Variants of a nanobody against carbonyl reductase

The target was a carbonyl reductase from a protostome animal.

Target sequence: MSSTAKKLDGRIAIVTASTDGIGFAVAKRLASDGAQVVVSSRKQKNVDAAVAKLKTEGLTVTGMVCHVGLKEDREKLIEDTVSKFGGLDILISNAAVNPVFGPVLSCPEDAWDKIFDINVKTAFLLAKSAVPHMEKRGRGSIIFISSIAGFQPFSALGAYSVSKTALLGLTKVLAQEVGHSGIRVNCIAPGVIQTKFSAMLVDNDDVRNKVLEGIPLQRIGQPDDMGGLASFLCSDDASFITGENIVAAGGAQSRL

Starting nanobody sequence: QVQLVESGGGLVQPGGSLRLSCAASGFTISDNYMTWVRQAPGKGPEWIALIYEDGSLYYDDSTKGRFTISRDNAKNTLYLQMTSLKPEDTALYYCAKEVDDGDNDEFDYFAYRGPGTQVTVSS

All structures and effects described here were predicted by computation, and none was verified by measurement.

The first step was Tyr52→Trp in the binder's CDR2 (numbering runs sequentially along each chain). The starting design could not be placed reliably on the target, so the contacts of Tyr52 were unknown. When modeled, the mutation appeared to enhance binding greatly, and it became the baseline. Trp52 lay against target Pro99, Ala111 and Lys114 and hydrogen-bonded to Asp110. Its broad indole ring probably gave CDR2 an anchor on this patch.

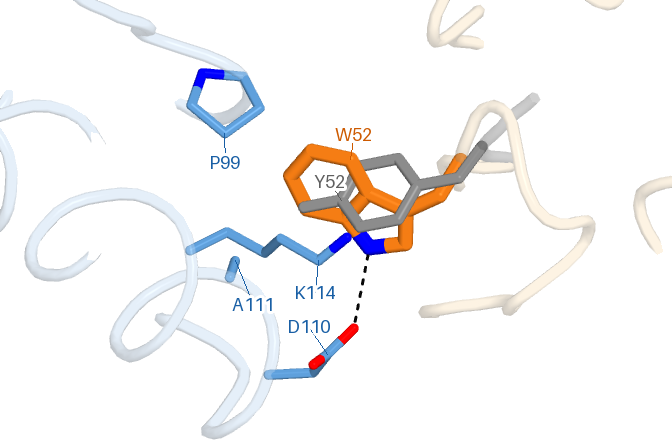
Tyr52→Trp, with the old side chain in gray, the new one in orange, and target Pro99, Asp110, Ala111 and Lys114 in blue. Dashes in these pictures mark polar contacts in a single prediction; the description keeps to bonds found in a majority of the models.

The second step, Asp101→Leu, altered a CDR3 residue that touched target Ala17, Ser41 and Arg42, forming a salt bridge with the arginine and a hydrogen bond to its backbone. With this mutation, predicted affinity fell sharply, and the baseline stood. The variant had no dependable binding position. Leucine is close to aspartate in shape, so the missing charge and hydrogen bonding were the likely cause.

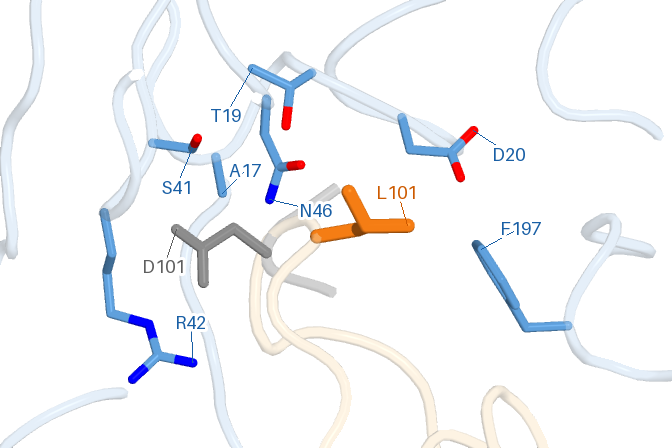
Asp101→Leu, shown with target Ala17, Thr19, Asp20, Ser41 and Arg42.

The third step was Asp100→Ser, also in CDR3, where the aspartate only grazed target Lys43 and Asn46. The prediction placed it about level with the baseline, and it was not kept. Ser100 brushed target Arg42, while nearby binder residues traded contacts: Asp101, for example, left target Ala17 and bonded to Asn46. These gains and losses may have canceled out.

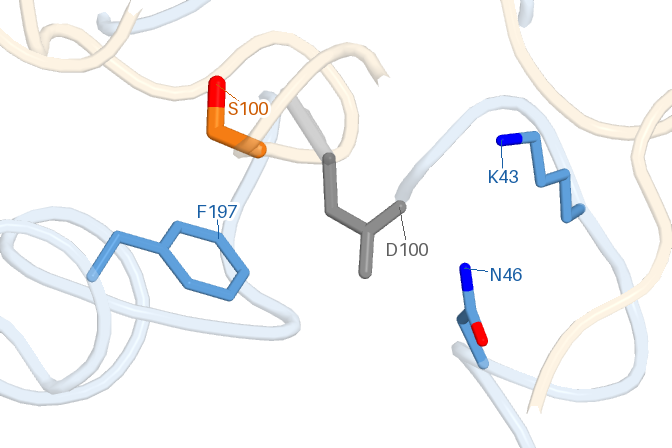
Asp100→Ser, shown with target Lys43, Asn46 and Phe197.

The fourth step, Tyr58→His, replaced a CDR2 residue that rested on target Pro108 and Asp110 and hydrogen-bonded to the Asp110 backbone. Computationally, this variant bound less well than the baseline, so tyrosine stayed. His58 still met both residues and bonded to Asp110. Some contacts formed elsewhere, but binder Asp101 lost its salt bridge to target Arg42 and binder Tyr109 left target Pro99. The smaller ring may have seated the binder less well.

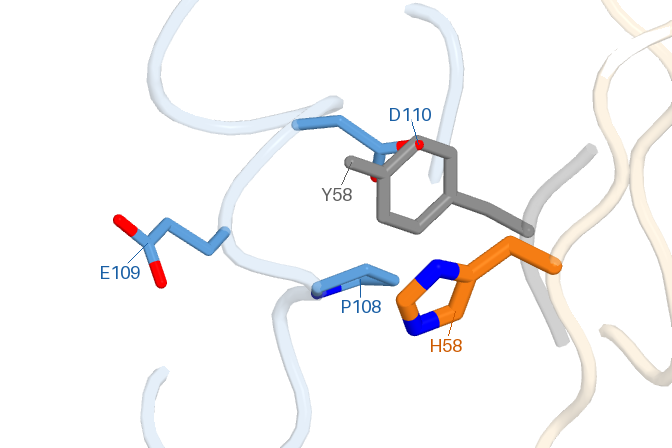
Tyr58→His, shown with target Pro108, Glu109 and Asp110.

The fifth step was Trp52→Phe, at the residue that touched target Pro99, Ala111 and Lys114 and bonded to Asp110. In the model it appeared to impair binding, and tryptophan was retained. Phe52 kept Pro99 and Lys114 but no longer reached Ala111, and it had no ring nitrogen to donate a hydrogen bond. Aromatic character alone seemed insufficient here.

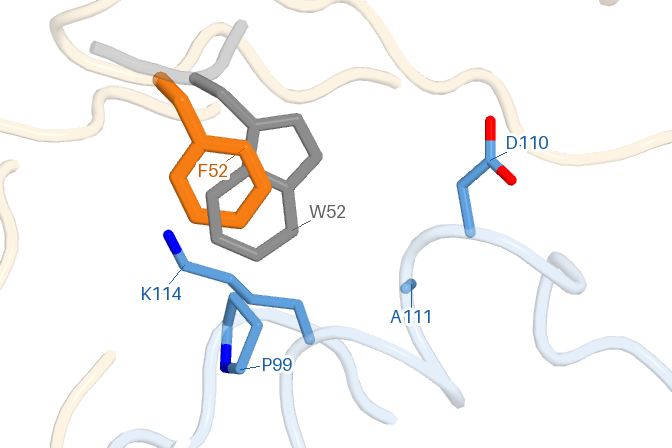
Trp52→Phe, shown with target Pro99, Asp110, Ala111 and Lys114.

The sixth step combined Gly102→Ala and Phe107→Pro in CDR3. Gly102 had shared a backbone hydrogen bond with target Ile22, and Phe107 had leaned on target Phe154 and Val192. Through this pair of mutations, predicted affinity rose, and both entered the baseline. The binder shifted its position, with Pro107 against target Leu157 and Ala102 just skimming Phe197. Binder Val99 gained contact with target Phe197 and binder Asp100 formed a salt bridge with target Arg42, although Asp101 gave up contacts with that arginine. Proline may have stiffened the loop in a useful shape, but this step alone could not apportion the credit.

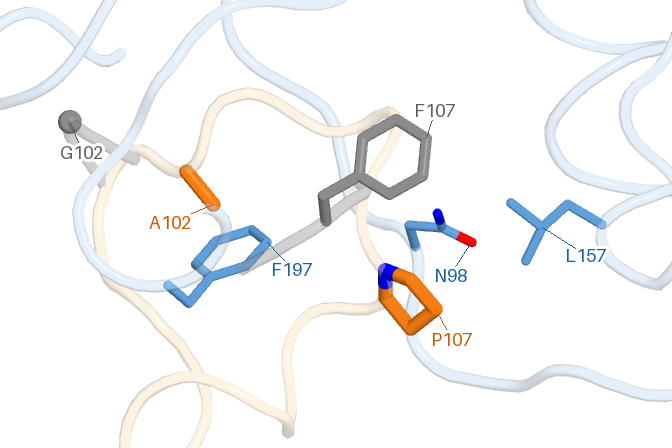
Phe107→Pro and Gly102→Ala, with the old binder overlaid on the new pose, shown with target Asn98, Leu157 and Phe197.

The seventh step, Phe110→Val, changed a CDR3 residue that had no lasting contact with the target. Its computed binding ranked alongside the baseline, which was left unchanged. Val110 lightly touched target Met200, and binder Asp103 lost contacts with target Gly21 and Ile22 at no evident cost. The phenyl ring was probably contributing little.

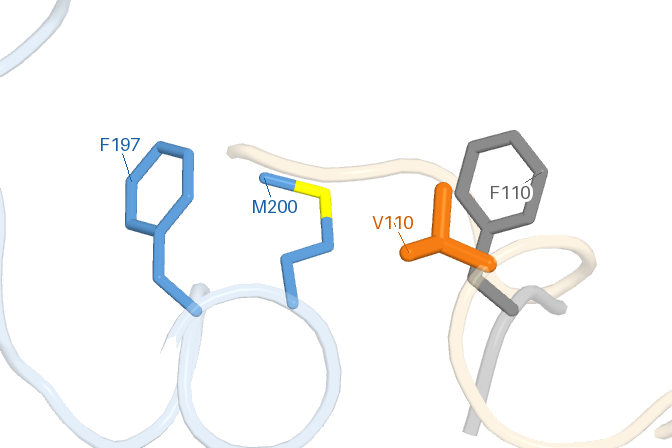
Phe110→Val, shown with target Phe197 and Met200.

The eighth step paired Asp101→Thr with Phe110→Met. Binder Asp101 now sat against target Ala17, Thr19 and Asp20, hydrogen-bonding to the backbones of Ser18 and Thr19 and the side chains of Thr19 and Ser41, while Phe110 had no regular partner. Computationally, the double mutant bound far less favorably than the baseline and was dropped. Thr101 kept target Ala17 and bonded to the Ala96 backbone, but the old hydrogen-bond network was gone; Met110 met target Phe197. Given the earlier results at these positions, losing the carboxylate was the likelier cause, though neither mutation was tested alone.

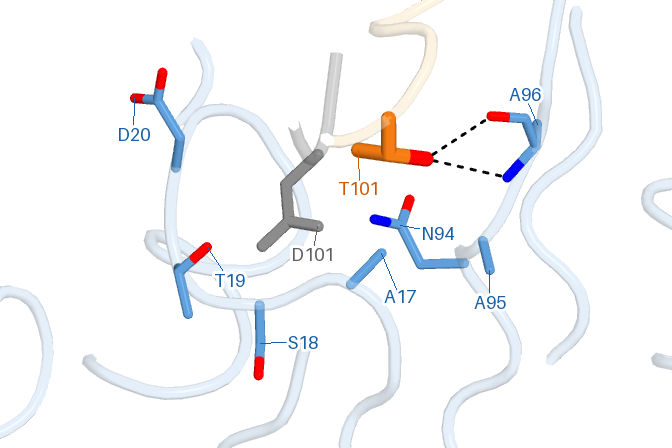
Asp101→Thr, shown with target Ala17, Ser18, Thr19, Asp20 and Ala96.

The ninth step was Tyr58→Arg. The tyrosine now contacted target Asp110 and Ala111 and still bonded to the Asp110 backbone. As modeled, the mutation appeared to impair binding severely, and the baseline held. Arg58 touched target Pro108 and Asp110 and even formed a salt bridge with the latter, so the contacts did not readily explain the size of the loss. A flexible, positive side chain near target Lys114 may have been a poor substitute for a flat ring.

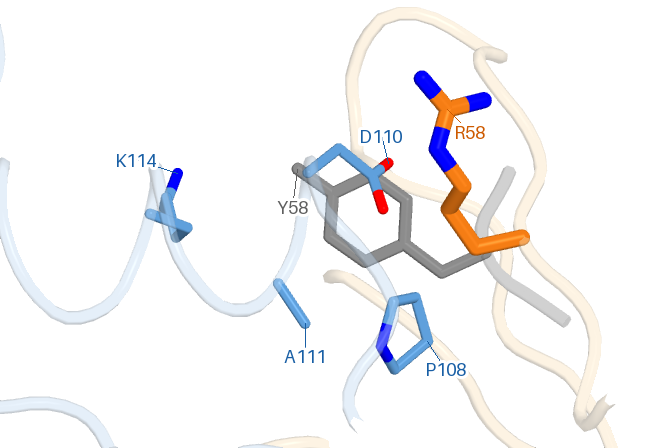
Tyr58→Arg, shown with target Pro108, Asp110, Ala111 and Lys114.

The tenth step, Asn104→Ala, shortened a CDR3 residue whose backbone hydrogen-bonded to target Tyr160. With the binder so modified, expected affinity held roughly steady, and asparagine remained. Ala104 rested against Tyr160 instead. The old bond had not involved the side chain, which may explain why the amide was dispensable.

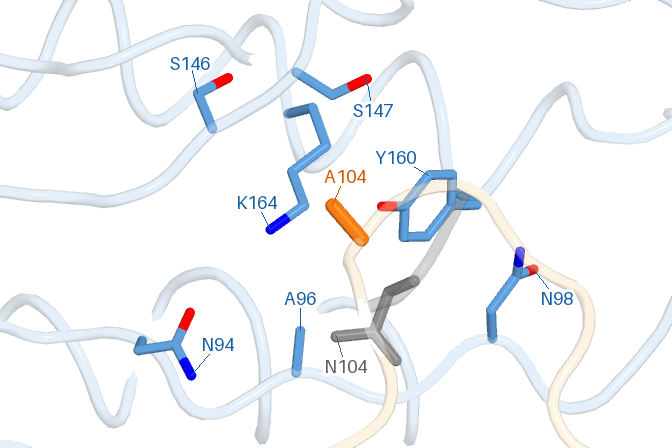
Asn104→Ala, shown with target Ala96, Asn98, Ser147 and Tyr160.

The eleventh step was Glu53→Tyr in CDR2, where the glutamate made a salt bridge with target Arg42 and a hydrogen bond to His67. The prediction placed this variant above the baseline, and it was carried forward. Tyr53 both lay against Arg42 and hydrogen-bonded to it. Binder Val37, Trp52 and Asn104 also gained contacts, with target Phe101, Val97 and Ala96 respectively. Aromatic rings pair well with arginine, and since binder Asp100 already supplied a counter-charge, a ring may have been worth more than another acid.

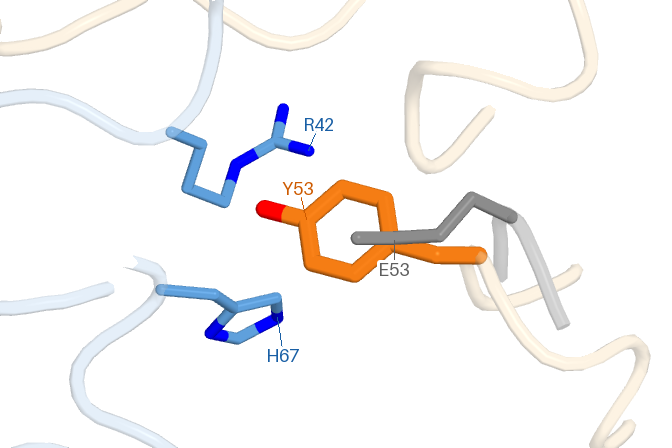
Glu53→Tyr, shown with target Arg42 and His67.

The twelfth step, Trp52→Tyr, restored the starting residue where tryptophan now touched target Val97, Pro99 and Lys114. Computationally, it bound unfavorably compared with the baseline and was set aside. Tyr52 kept only Lys114. Tryptophan was preferred even without its earlier bond to Asp110, suggesting that its larger surface was the main advantage.

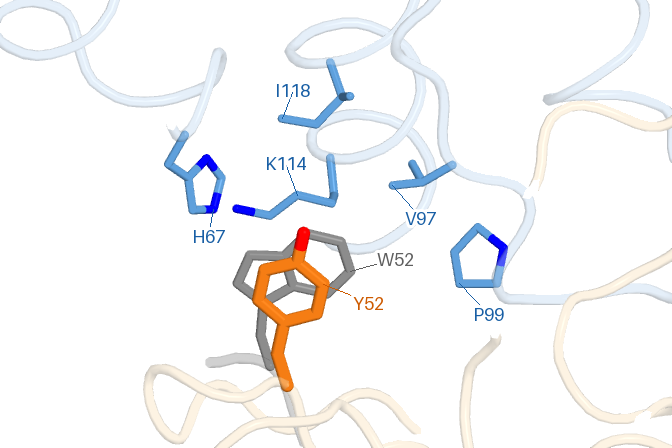
Trp52→Tyr, shown with target Val97, Pro99 and Lys114.

The thirteenth step was Ala102→Gly, reverting a residue that made no consistent contact with the target. In the model it appeared to leave binding essentially unaffected, so alanine stayed. Gly102 found no partner either, and binder Asp103 slipped off target Gly21. This pointed to Pro107 as the probable source of the gain in the sixth step.

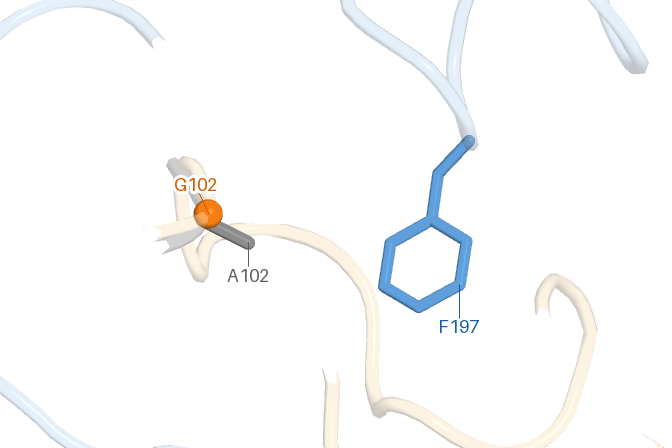
Ala102→Gly, shown with target Phe197.

The fourteenth step was Phe110→Leu, with the phenylalanine now resting on target Leu201. Under this mutation, predicted affinity hardly moved, and the baseline was retained. Leu110 contacted target Met200 instead, and the backbone of binder Asp105 lost its bond to target Tyr160. Together with the valine result, this suggested a site tolerant of different hydrophobic shapes.

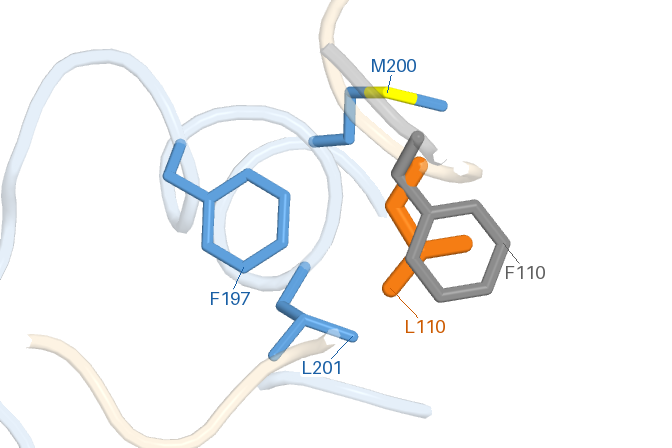
Phe110→Leu, shown with target Phe197, Met200 and Leu201.

The fifteenth step, Asp108→Asn, neutralized a CDR3 residue in glancing contact with target Asn98. Its computed binding came out about even with the baseline, and it was not adopted. Asn108 had no persistent partner, while binder Asp105 lost its backbone bond to target Tyr160 and binder Pro107 left target Phe101. The charge had been in no salt bridge with the target and probably mattered little.

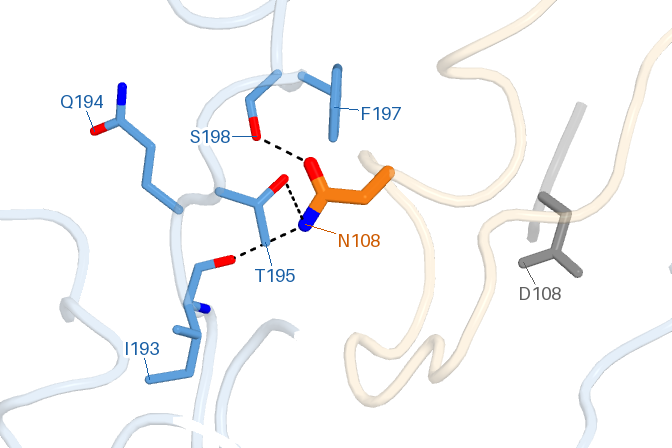
Asp108→Asn, with the old binder overlaid on the new pose, shown with target Ile193, Thr195, Phe197 and Ser198.

The best design overall came from the eleventh step. It carried Tyr52→Trp, Glu53→Tyr, Gly102→Ala and Phe107→Pro, and was predicted to bind far better than the start, with a confidently modeled interface.

Final sequence: QVQLVESGGGLVQPGGSLRLSCAASGFTISDNYMTWVRQAPGKGPEWIALIWYDGSLYYDDSTKGRFTISRDNAKNTLYLQMTSLKPEDTALYYCAKEVDDADNDEPDYFAYRGPGTQVTVSS

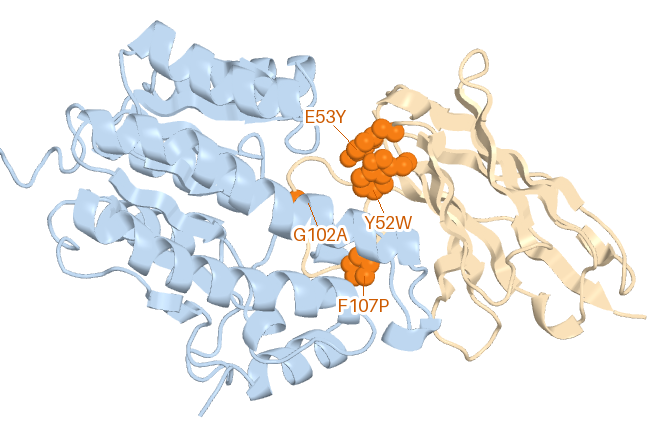
The final complex, with the target in pale blue, the binder in pale orange, and side chains that differ from the start as orange spheres.

The predictions favored a binder with large aromatic residues in CDR2: tryptophan at 52 against target Val97, Pro99 and Lys114, tyrosine at 53 on target Arg42, and tyrosine at 58 beside target Asp110 and Ala111. In CDR3 they favored aspartate at 101, hydrogen-bonded to target Ser18, Thr19 and Ser41, and probably proline at 107. The final model also set binder Val37, Pro45 and Trp47 around target Phe101, binder Glu98 against target Arg42, and binder Asp105 against target Ser147 and Tyr160, though these positions were never varied. Binder positions 100, 102, 104, 108 and 110 tolerated the single mutations tried. The predictions argued against smaller rings at 52, histidine or arginine at 58, and giving up the carboxylate at 101.